# Designing a minibinder against limonene-1,2-epoxide hydrolase

Target, limonene-1,2-epoxide hydrolase from Vibrionaceae: MIQASTPSQNDALERFISVYRSLHKDNLHSLDTVYSEDVVFEDPAHRIEGYGNLSRYFEAMYANVTDCRFDIHDHAVNGDVAFISWTMTLSHPKLDGGAQRAVQGCSRLVLKEGRVVMHRDYFDLGEMLYEALPVLGSAVRMIKKRLGQ

Starting design, a 70-residue minibinder and the first parent: MLEAIRRELYSAGFSDEEVSILMKYVEEMFRLAEELDENEGGDEEYRRRLKRRLAYVLTKFIAALAAFLQ

Predicted starting complex, target first:
């Protein structure tokens, strides 16, 4: 069922997109305009409850990368729920010699009272990690073929 | 191939302890893949057990790699 979003929800989504397009390690505090205090955030490796914990998570993440930025593509909204596709470009000294890498993903957001109360990221963790090491990535791909047979 | 992977991990900057842990998983994954190849067309339940073990080891490997990059 498709439901119309409210002006408050549209404003919250536009704010999310605007903040994320400009996000970097020196302006992480701007996320406090986006999330509710009791937000739940999830990605393939973590579940984080509460904005305080989420803020610390982003600070740690951005401290460990040379660069991390988002290119926001499409979005779709159904009532309180939004889906946003993106490309994350990041550099990590241990991945691909520190070269920039692009990882595609999608976020599911639940919007309430002008804020994000639930945020789930979907992306390929293996693509982000071991495929950034050519010899290891090739070996893992070869091994994984046995799972599909 | 194992030594090439080990050298790549060192070149990327992983510590001796990190490389040791990661290579234990890689070696086990290779062993399981070889066992599956040696039992091609063999007992289907045995092959399913090998695949479950391989999937488990792969999951542990990814978790370890993620932890060492965080």
């Amino acid at each position: 069922m498709i439901q119309a979003s409210t002006p408050s929800q549209n404003d919250a989504l536009e704010r999310f997109i605007s903040v994320y397009r400009s996000l970097h390690k020196d302006n992480l505090h701007s996320l406090d305009t986006v999330y509710s205090e009791d937000v739940v955030f999830e990605d393939p490796a973590h579940r984080i409850e509460g904005y305080g914990n989420l803020s610390r998570y982003f600070e740690a993440m951005y401290a460990n990368v040379t660069d991390c930025r988002f290119d926001i593509h499409d979005h779709a909204v159904n009532g309180d729920v939004a889906f946003i596709s993106w490309t994350m470009t990041l550099s990590h000294p241990k991945l691909d010699g520190g070269a920039q890498r692009a990882v595609q993903g999608c976020s599911r957001l639940v919007l309430k009272e002008g804020r994000v109360v639930m945020h789930r990221d979907y992306f390929d963790l293996g693509e982000m990690l071991y495929e950034a090491l050519p010899v290891l990535g090739s070996a893992v791909r070869m091994i994984k073929k046995r799972l599909g047979q | 191939m194992l030594e090439a992977i080990r050298r790549e991990l060192y070149s990327a900057g992983f510590s001796d302890e990190e490389v040791s842990i990661l290579m234990k998983y890689v070696e086990e994954m290779f062993r399981l893949a070889e066992e599956l190849d040696e039992n091609e067309g063999g007992d289907e339940e045995y092959r399913r057990r090998l695949k479950r073990r391989l999937a488990y080891v792969l999951t542990k490997f990814i978790a370890a790699l993620a932890a060492f990059l965080q």

Every structure and every effect described here is computed by a prediction model, and none has been confirmed by experiment.

## 1. Position 12, helix 1

Problem: In the parent, the binder's Ala12 sits on helix 1 and rests against the target's Lys94. The substitution is Ala12→Asn. Does a small polar side chain serve better here than a methyl group?

Solution: The mutant is superior by the score and becomes the parent. Asn12 keeps its contact with Lys94, adds Leu133, and its side chain hydrogen-bonds to the backbone of Asp96 and Gly97. The likely reason is that an amide can satisfy polar loop backbone, which alanine cannot.

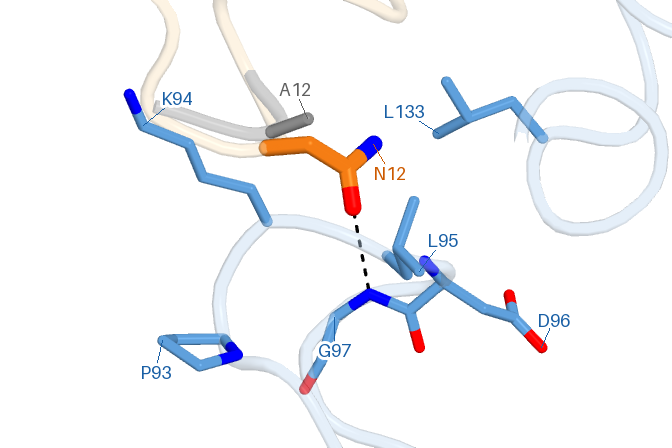
Ala12→Asn in close-up, with the old side chain gray, the new one orange and target residues Lys94, Asp96, Gly97 and Leu133 among those in blue. Dashes in these pictures mark polar contacts in a single prediction; the text goes by what most predictions agree on, which may be fewer bonds.

## 2. Position 26, helix 2

Problem: Val26 on helix 2 lies at the margin of the interface, only just reaching the target's Leu136. The substitution is Val26→Leu. What does a slightly longer nonpolar side chain bring?

Solution: Predicted affinity is essentially unchanged, and the parent stays. Leu26 does settle against Leu136, but the binder's Phe61 loses its contact with Val140. Perhaps the gain and the loss offset each other.

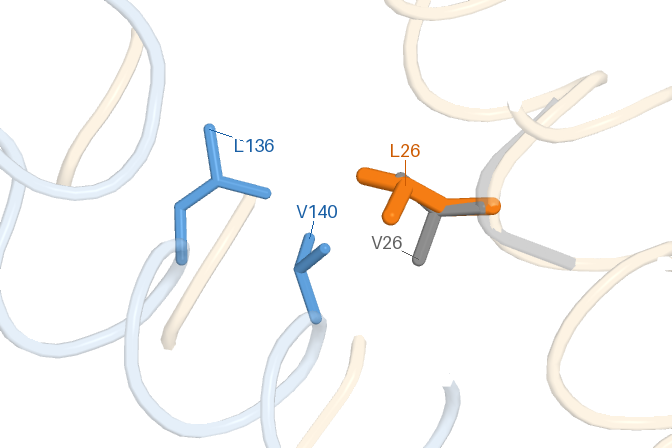
Val26→Leu in close-up, with target residues Leu136 and Val140.

## 3. Position 18, helix 2

Problem: Glu18, on helix 2, forms a salt bridge with the target's Lys94. The substitution is Glu18→Asp, which keeps the negative charge and shortens the side chain. Is charge alone enough?

Solution: The mutant is inferior by the score, so the parent is kept. Asp18 makes only marginal contact with Lys94, and the salt bridge is gone. The shorter acid probably fails to reach its partner.

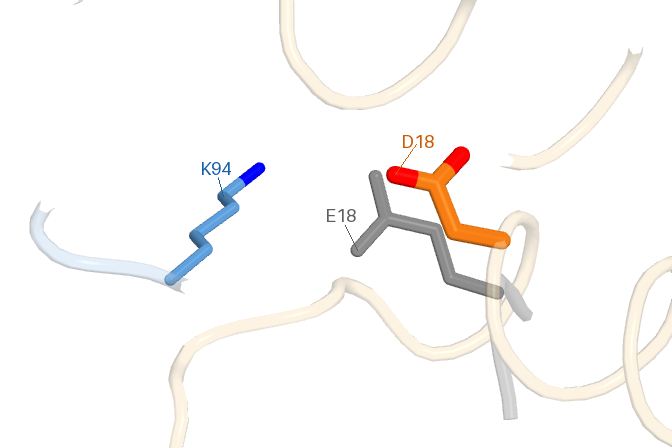
Glu18→Asp in close-up, with target residue Lys94.

## 4. Position 4, helix 1

Problem: Ala4 on helix 1 has slight contact with the target's Val135. The substitution is Ala4→Glu. How does the model judge a charged side chain beside a nonpolar neighbor?

Solution: It sees no real difference, and the parent stands. Glu4 touches Val135 as lightly as alanine did, while Leu69, far along the binder chain, picks up Leu129. A side chain with so little contact probably has little to win or lose.

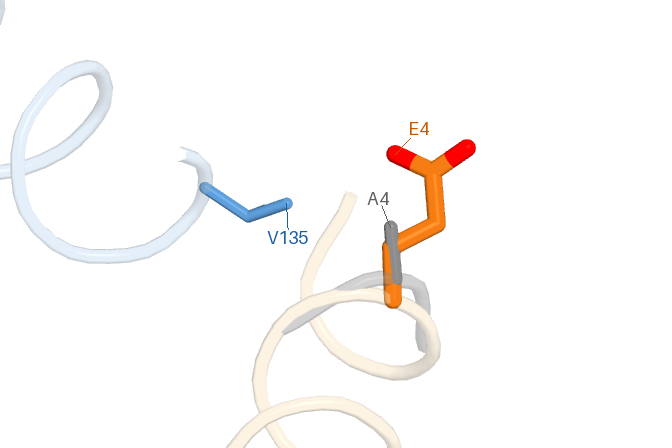
Ala4→Glu in close-up, with target residue Val135.

## 5. Position 9, helix 1

Problem: Leu9 on helix 1 grazes the target's Leu133 and Leu136. The substitution is Leu9→Val, a trim of one carbon. Does the interface notice?

Solution: Hardly; the mutant scores level with the parent, which is retained. Val9 has no lasting contact with the target. The leucine's touch was faint to begin with, so its loss plausibly costs little.

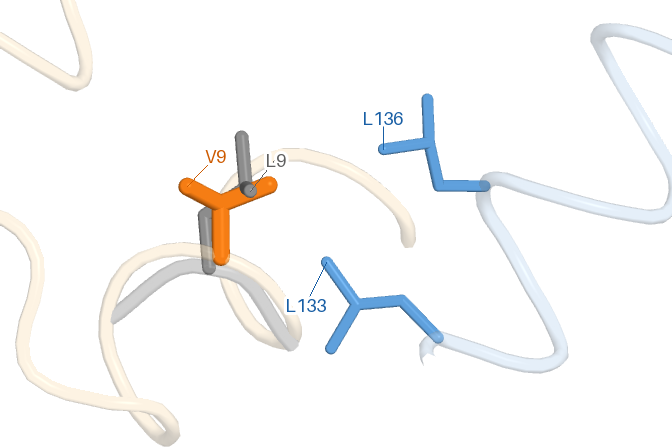
Leu9→Val in close-up, with target residues Leu133 and Leu136.

## 6. Position 51, helix 3

Problem: On helix 3, the side chain of Lys51 hydrogen-bonds to the backbone of Gln149, at the target's C-terminal end. The substitution is Lys51→His. Can a shorter, aromatic polar group do the same job?

Solution: Predicted affinity is about equal, and the parent remains. The His51 side chain hydrogen-bonds to the backbone of Arg146 instead. One backbone partner replaces another, which may be why the balance holds.

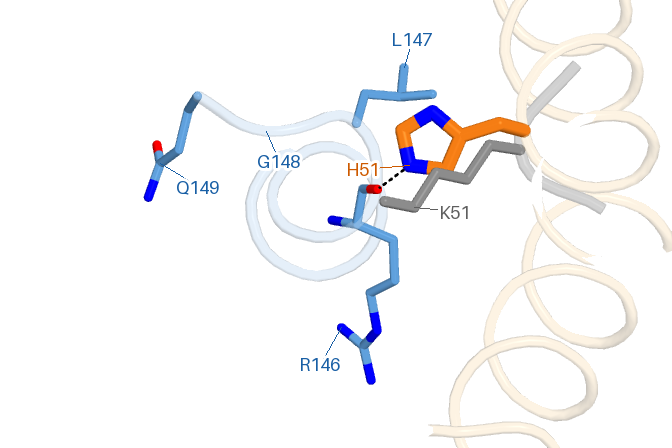
Lys51→His in close-up, with target residues Arg146, Leu147, Gly148 and Gln149.

## 7. Position 8, helix 1

Problem: Glu8 on helix 1 lies against the target's Leu133, Pro134 and Val135, and its side chain hydrogen-bonds to the backbone of Val135 and Leu136. The substitution is Glu8→Asp. What happens when this acid is shortened?

Solution: Predicted affinity is lower, and the parent stays. Asp8 keeps both hydrogen bonds but loses Pro134. Nearby, Met1 lets go of Ala139 and Ile5 of Val135, although Leu69 gains Leu129. The shorter side chain may not hold helix 1 as snugly.

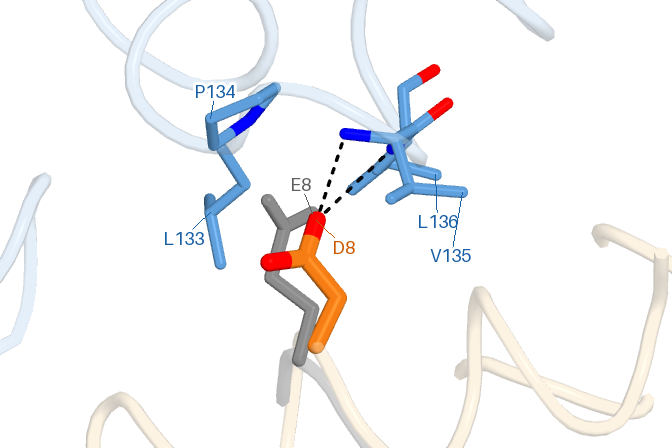
Glu8→Asp in close-up, with target residues Leu133, Pro134, Val135 and Leu136.

## 8. Position 54, helix 3

Problem: Leu54 on helix 3 nestles against the target's Ile143 and Leu147. The substitution is Leu54→Ile, the same atoms in a different branching. Does shape matter here?

Solution: Not measurably by the score; the parent is kept. Ile54 holds Leu147 and gives up Ile143. Around it, Lys51 gains Leu147 and Leu69 gains Leu129, while Ala55 and Phe61 each lose a contact. The nonpolar character survives, which probably matters more than the branching.

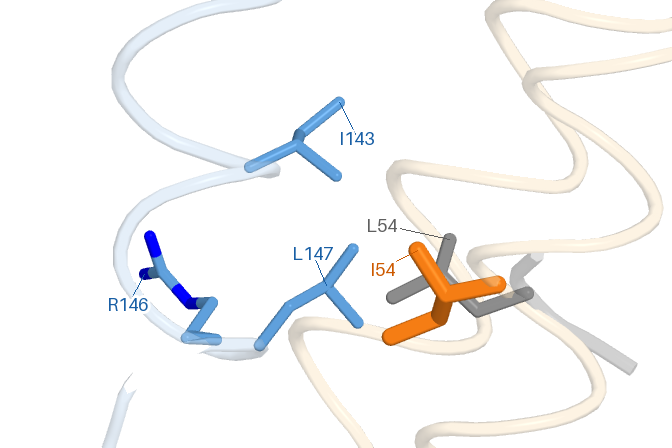
Leu54→Ile in close-up, with target residues Ile143, Arg146 and Leu147.

## 9. Position 68, helix 3

Problem: Phe68, near the end of helix 3, meets the target through its backbone, which hydrogen-bonds to Lys94. The substitution is Phe68→Leu. Is the aromatic ring needed?

Solution: Apparently not, as the mutant is on a par with the parent, which stays. The backbone hydrogen bond is lost, leaving faint contact with Lys94, and Phe61 loses Val140. These contacts do not explain why the score holds steady.

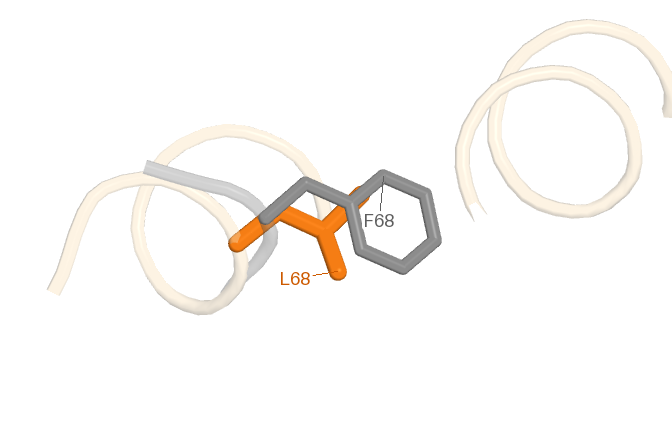
Phe68→Leu in close-up, where no target residue is close enough to be drawn.

## 10. Position 66, helix 3

Problem: Ala66 on helix 3 comes just within reach of the target's Leu129. The substitution is Ala66→Ile. Does added nonpolar bulk pay off?

Solution: Predicted affinity barely moves, so the parent holds. Ile66 contacts Ala45 and Leu125, yet Phe61 and Leu65 both lose Tyr130. The larger side chain may simply trade its own contacts for its neighbors'.

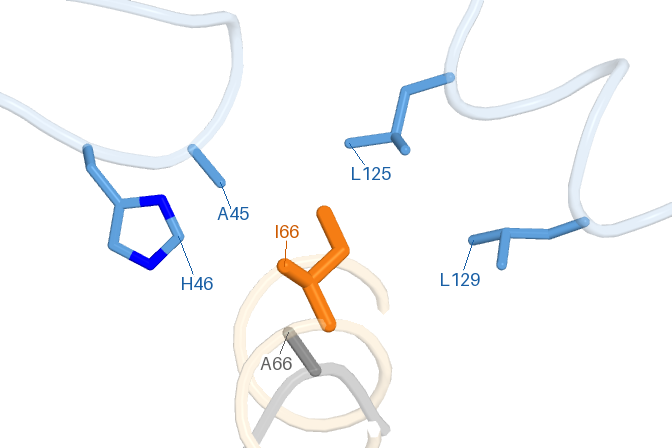
Ala66→Ile in close-up, with target residues Ala45, His46, Leu125 and Leu129.

## 11. Position 18 again

Problem: Glu18 still bridges to the target's Lys94 in the parent. This time the substitution is Glu18→Asn, which removes the charge. Can a neutral polar group stand in?

Solution: The mutant is inferior by the score, and the parent stays. Asn18 has no stable contact with the target, Phe14 loses Lys94 and Leu69 loses His92. As with aspartate, the salt bridge is missing, its likely weakness.

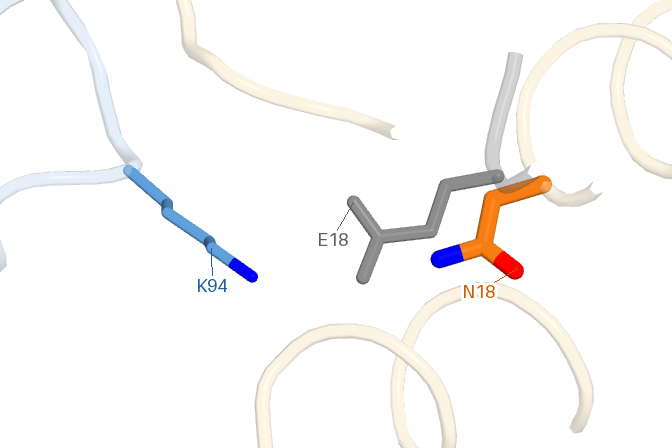
Glu18→Asn in close-up, with target residue Lys94.

## 12. Position 61, helix 3

Problem: Phe61 on helix 3 presses against the target's Tyr130, Leu136 and Val140. The substitution is Phe61→Leu, swapping a ring for a smaller nonpolar side chain. Is the ring worth its space?

Solution: Predicted affinity is higher without it, and the mutant becomes the parent. Leu61 itself only brushes the same three residues. Elsewhere, Phe14 gains Leu133, and Met29 gains Ala139 and Val140. Perhaps the smaller side chain lets its surroundings settle better, though the contacts alone do not prove it.

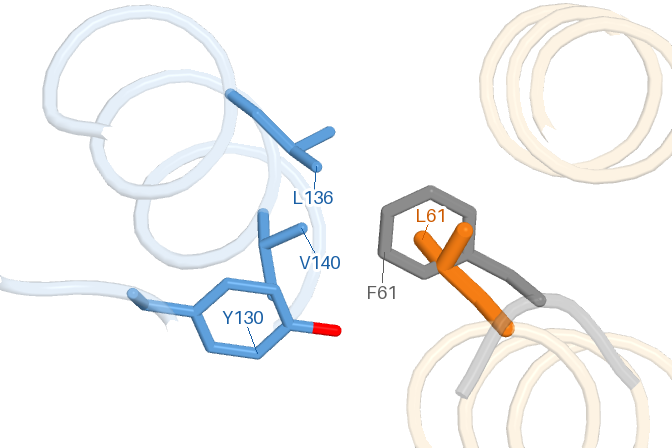
Phe61→Leu in close-up, with target residues Tyr130, Leu136 and Val140.

## 13. Position 70, C-terminus

Problem: Gln70, the last residue, contacts the target's His46 with its side chain and hydrogen-bonds to Asn64 through its backbone. The substitution is Gln70→Thr. Does the side chain's length count?

Solution: The mutant is inferior by the score, and the parent is retained. Thr70 keeps the backbone hydrogen bond but loses His46. Phe68 also drops its backbone hydrogen bond to Lys94, while Leu69 gains Leu129. Threonine is probably too short to replace the contact with His46.

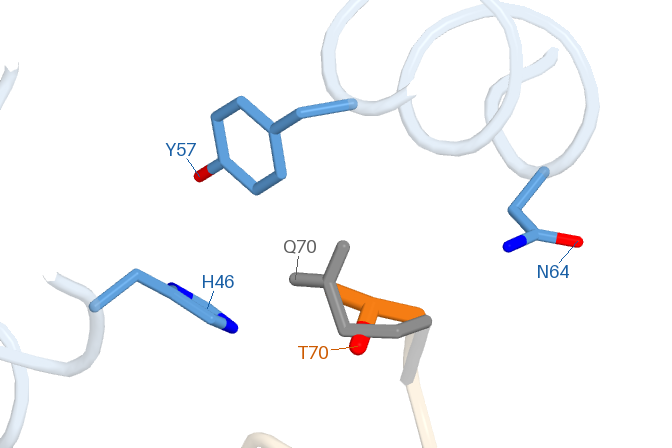
Gln70→Thr in close-up, with target residues His46, Tyr57 and Asn64.

## 14. Position 58, helix 3

Problem: Leu58 on helix 3 lies against the target's Lys144, a nonpolar side chain beside a charged one. The substitution is Leu58→Glu. What does a negative charge do here?

Solution: The mutant is superior by the score and becomes the parent. Glu58 forms a salt bridge with Lys144, hydrogen-bonds to Tyr130 and touches Val140. Some contacts of Met29 and Leu36 disappear, while Ile5 and Ile62 each gain one. Opposite charges meeting is the likely benefit.

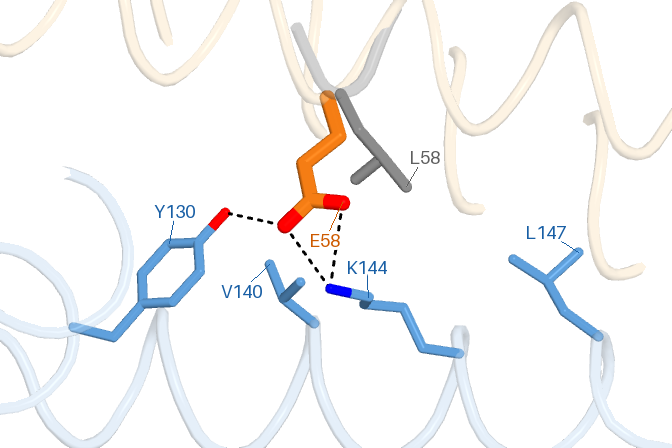
Leu58→Glu in close-up, with target residues Tyr130, Val140, Lys144 and Leu147.

## 15. Positions 14 and 36 together

Problem: Phe14, in a loop, contacts the target's Lys94 and Leu133; Leu36, on helix 2, grazes Leu147. Two substitutions arrive at once, Phe14→Tyr and Leu36→Lys. What do two added polar groups do?

Solution: Predicted affinity is higher, and the double mutant becomes the parent. Tyr14 gives up Leu133, but its side chain hydrogen-bonds to the backbone of Lys94. Lys36 hydrogen-bonds to the backbone of Arg146 and contacts Arg146 and Leu147. Both new hydrogen bonds could help, but the shares cannot be separated.

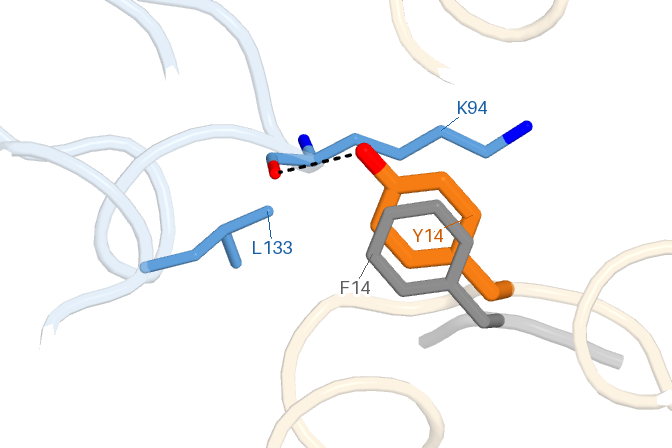
Phe14→Tyr in close-up, with target residues Lys94 and Leu133.

## 16. Positions 54 and 69 together

Problem: Leu54 now contacts the target's Ile143, Lys144 and Leu147. Leu69, near the C-terminus, touches His92 and Leu95 and hydrogen-bonds to His92 through its backbone. The substitutions are Leu54→Asn and Leu69→Tyr. Can both sites take more polar side chains?

Solution: The double mutant is far inferior by the score, and the parent stays. Asn54 keeps only Leu147. Tyr69 gains Leu129 but loses the backbone hydrogen bond, and Tyr14 loses its own to Lys94. A polar amide among nonpolar neighbors is a plausible cause, but the pair does not show which substitution does the harm.

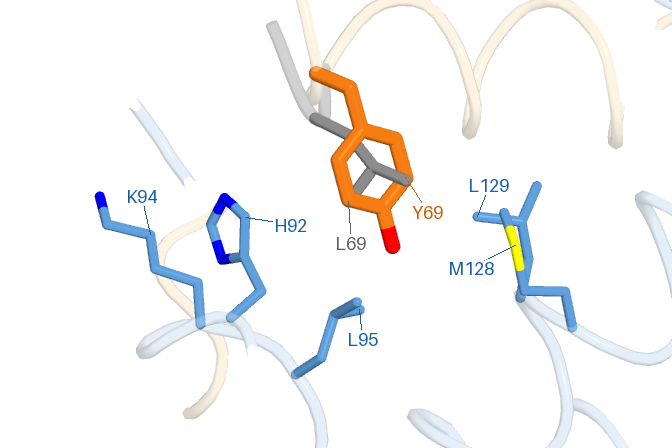
Leu69→Tyr in close-up, with target residues His92, Lys94, Leu95, Met128 and Leu129.

## 17. Position 54 once more

Problem: The parent's Leu54 still contacts Ile143, Lys144 and Leu147 of the target. The substitution is Leu54→Val, alone this time. Does a smaller nonpolar side chain suffice?

Solution: Predicted affinity is nearly the same, and the parent remains. Val54 keeps Leu147 only, Lys51 gains Leu147, and Glu58 loses its packing on Tyr130. As with isoleucine, staying nonpolar seems to be enough.

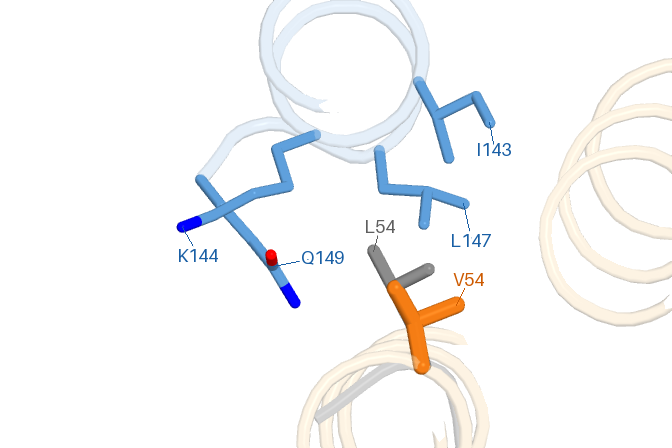
Leu54→Val in close-up, with target residues Ile143, Lys144, Leu147 and Gln149.

## The final design

The best design overall is the double mutant of positions 14 and 36, which also carries Ala12→Asn, Phe61→Leu and Leu58→Glu. By the score it is far superior to the starting design, and its predicted interface is confident.

Final design: MLEAIRRELYSNGYSDEEVSILMKYVEEMFRLAEEKDENEGGDEEYRRRLKRRLAYVETKLIAALAAFLQ

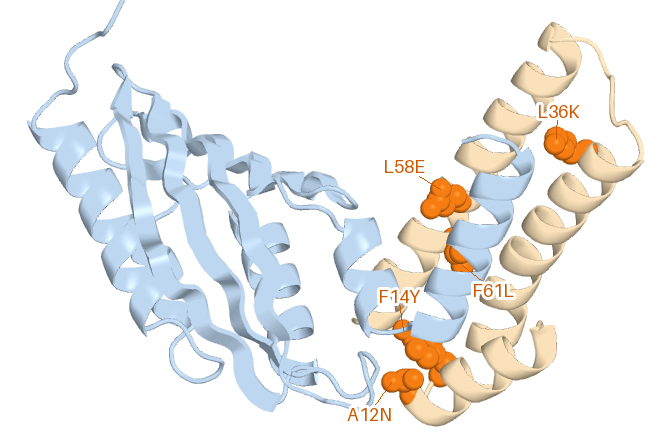
The whole final complex, with the target pale blue, the binder pale orange and the side chains that differ from the start shown as orange spheres.

## What this target wants from a binder

The predictions favor matching charge to the target's lysines. Position 18 wants glutamate facing Lys94, since both aspartate and asparagine are inferior there. Position 58 favors glutamate over leucine beside Lys144.

They also favor side chains that hydrogen-bond to exposed backbone. Asn12 does this at Asp96 and Gly97, and Glu8 does it at Val135 and Leu136, where the shorter aspartate is inferior. Tyr14 and Lys36 may help in the same way, but they are tested only together.

Nonpolar side chains suit the helix around Ile143 and Leu147. Position 54 accepts leucine, isoleucine or valine; asparagine is doubtful, having been tried only in a far inferior pair. Met29 and Phe30 also contact this helix but are never varied. At position 61, leucine is preferred to phenylalanine, so more bulk is not always better.

At the C-terminus, Gln70 is preferred to threonine, while Leu69→Tyr remains suspect but unproven. Single substitutions at positions 4, 9, 26, 51, 66 and 68 change little, so they offer less leverage. What to avoid, on these predictions, is shortening an acid that already reaches its partner, or removing its charge.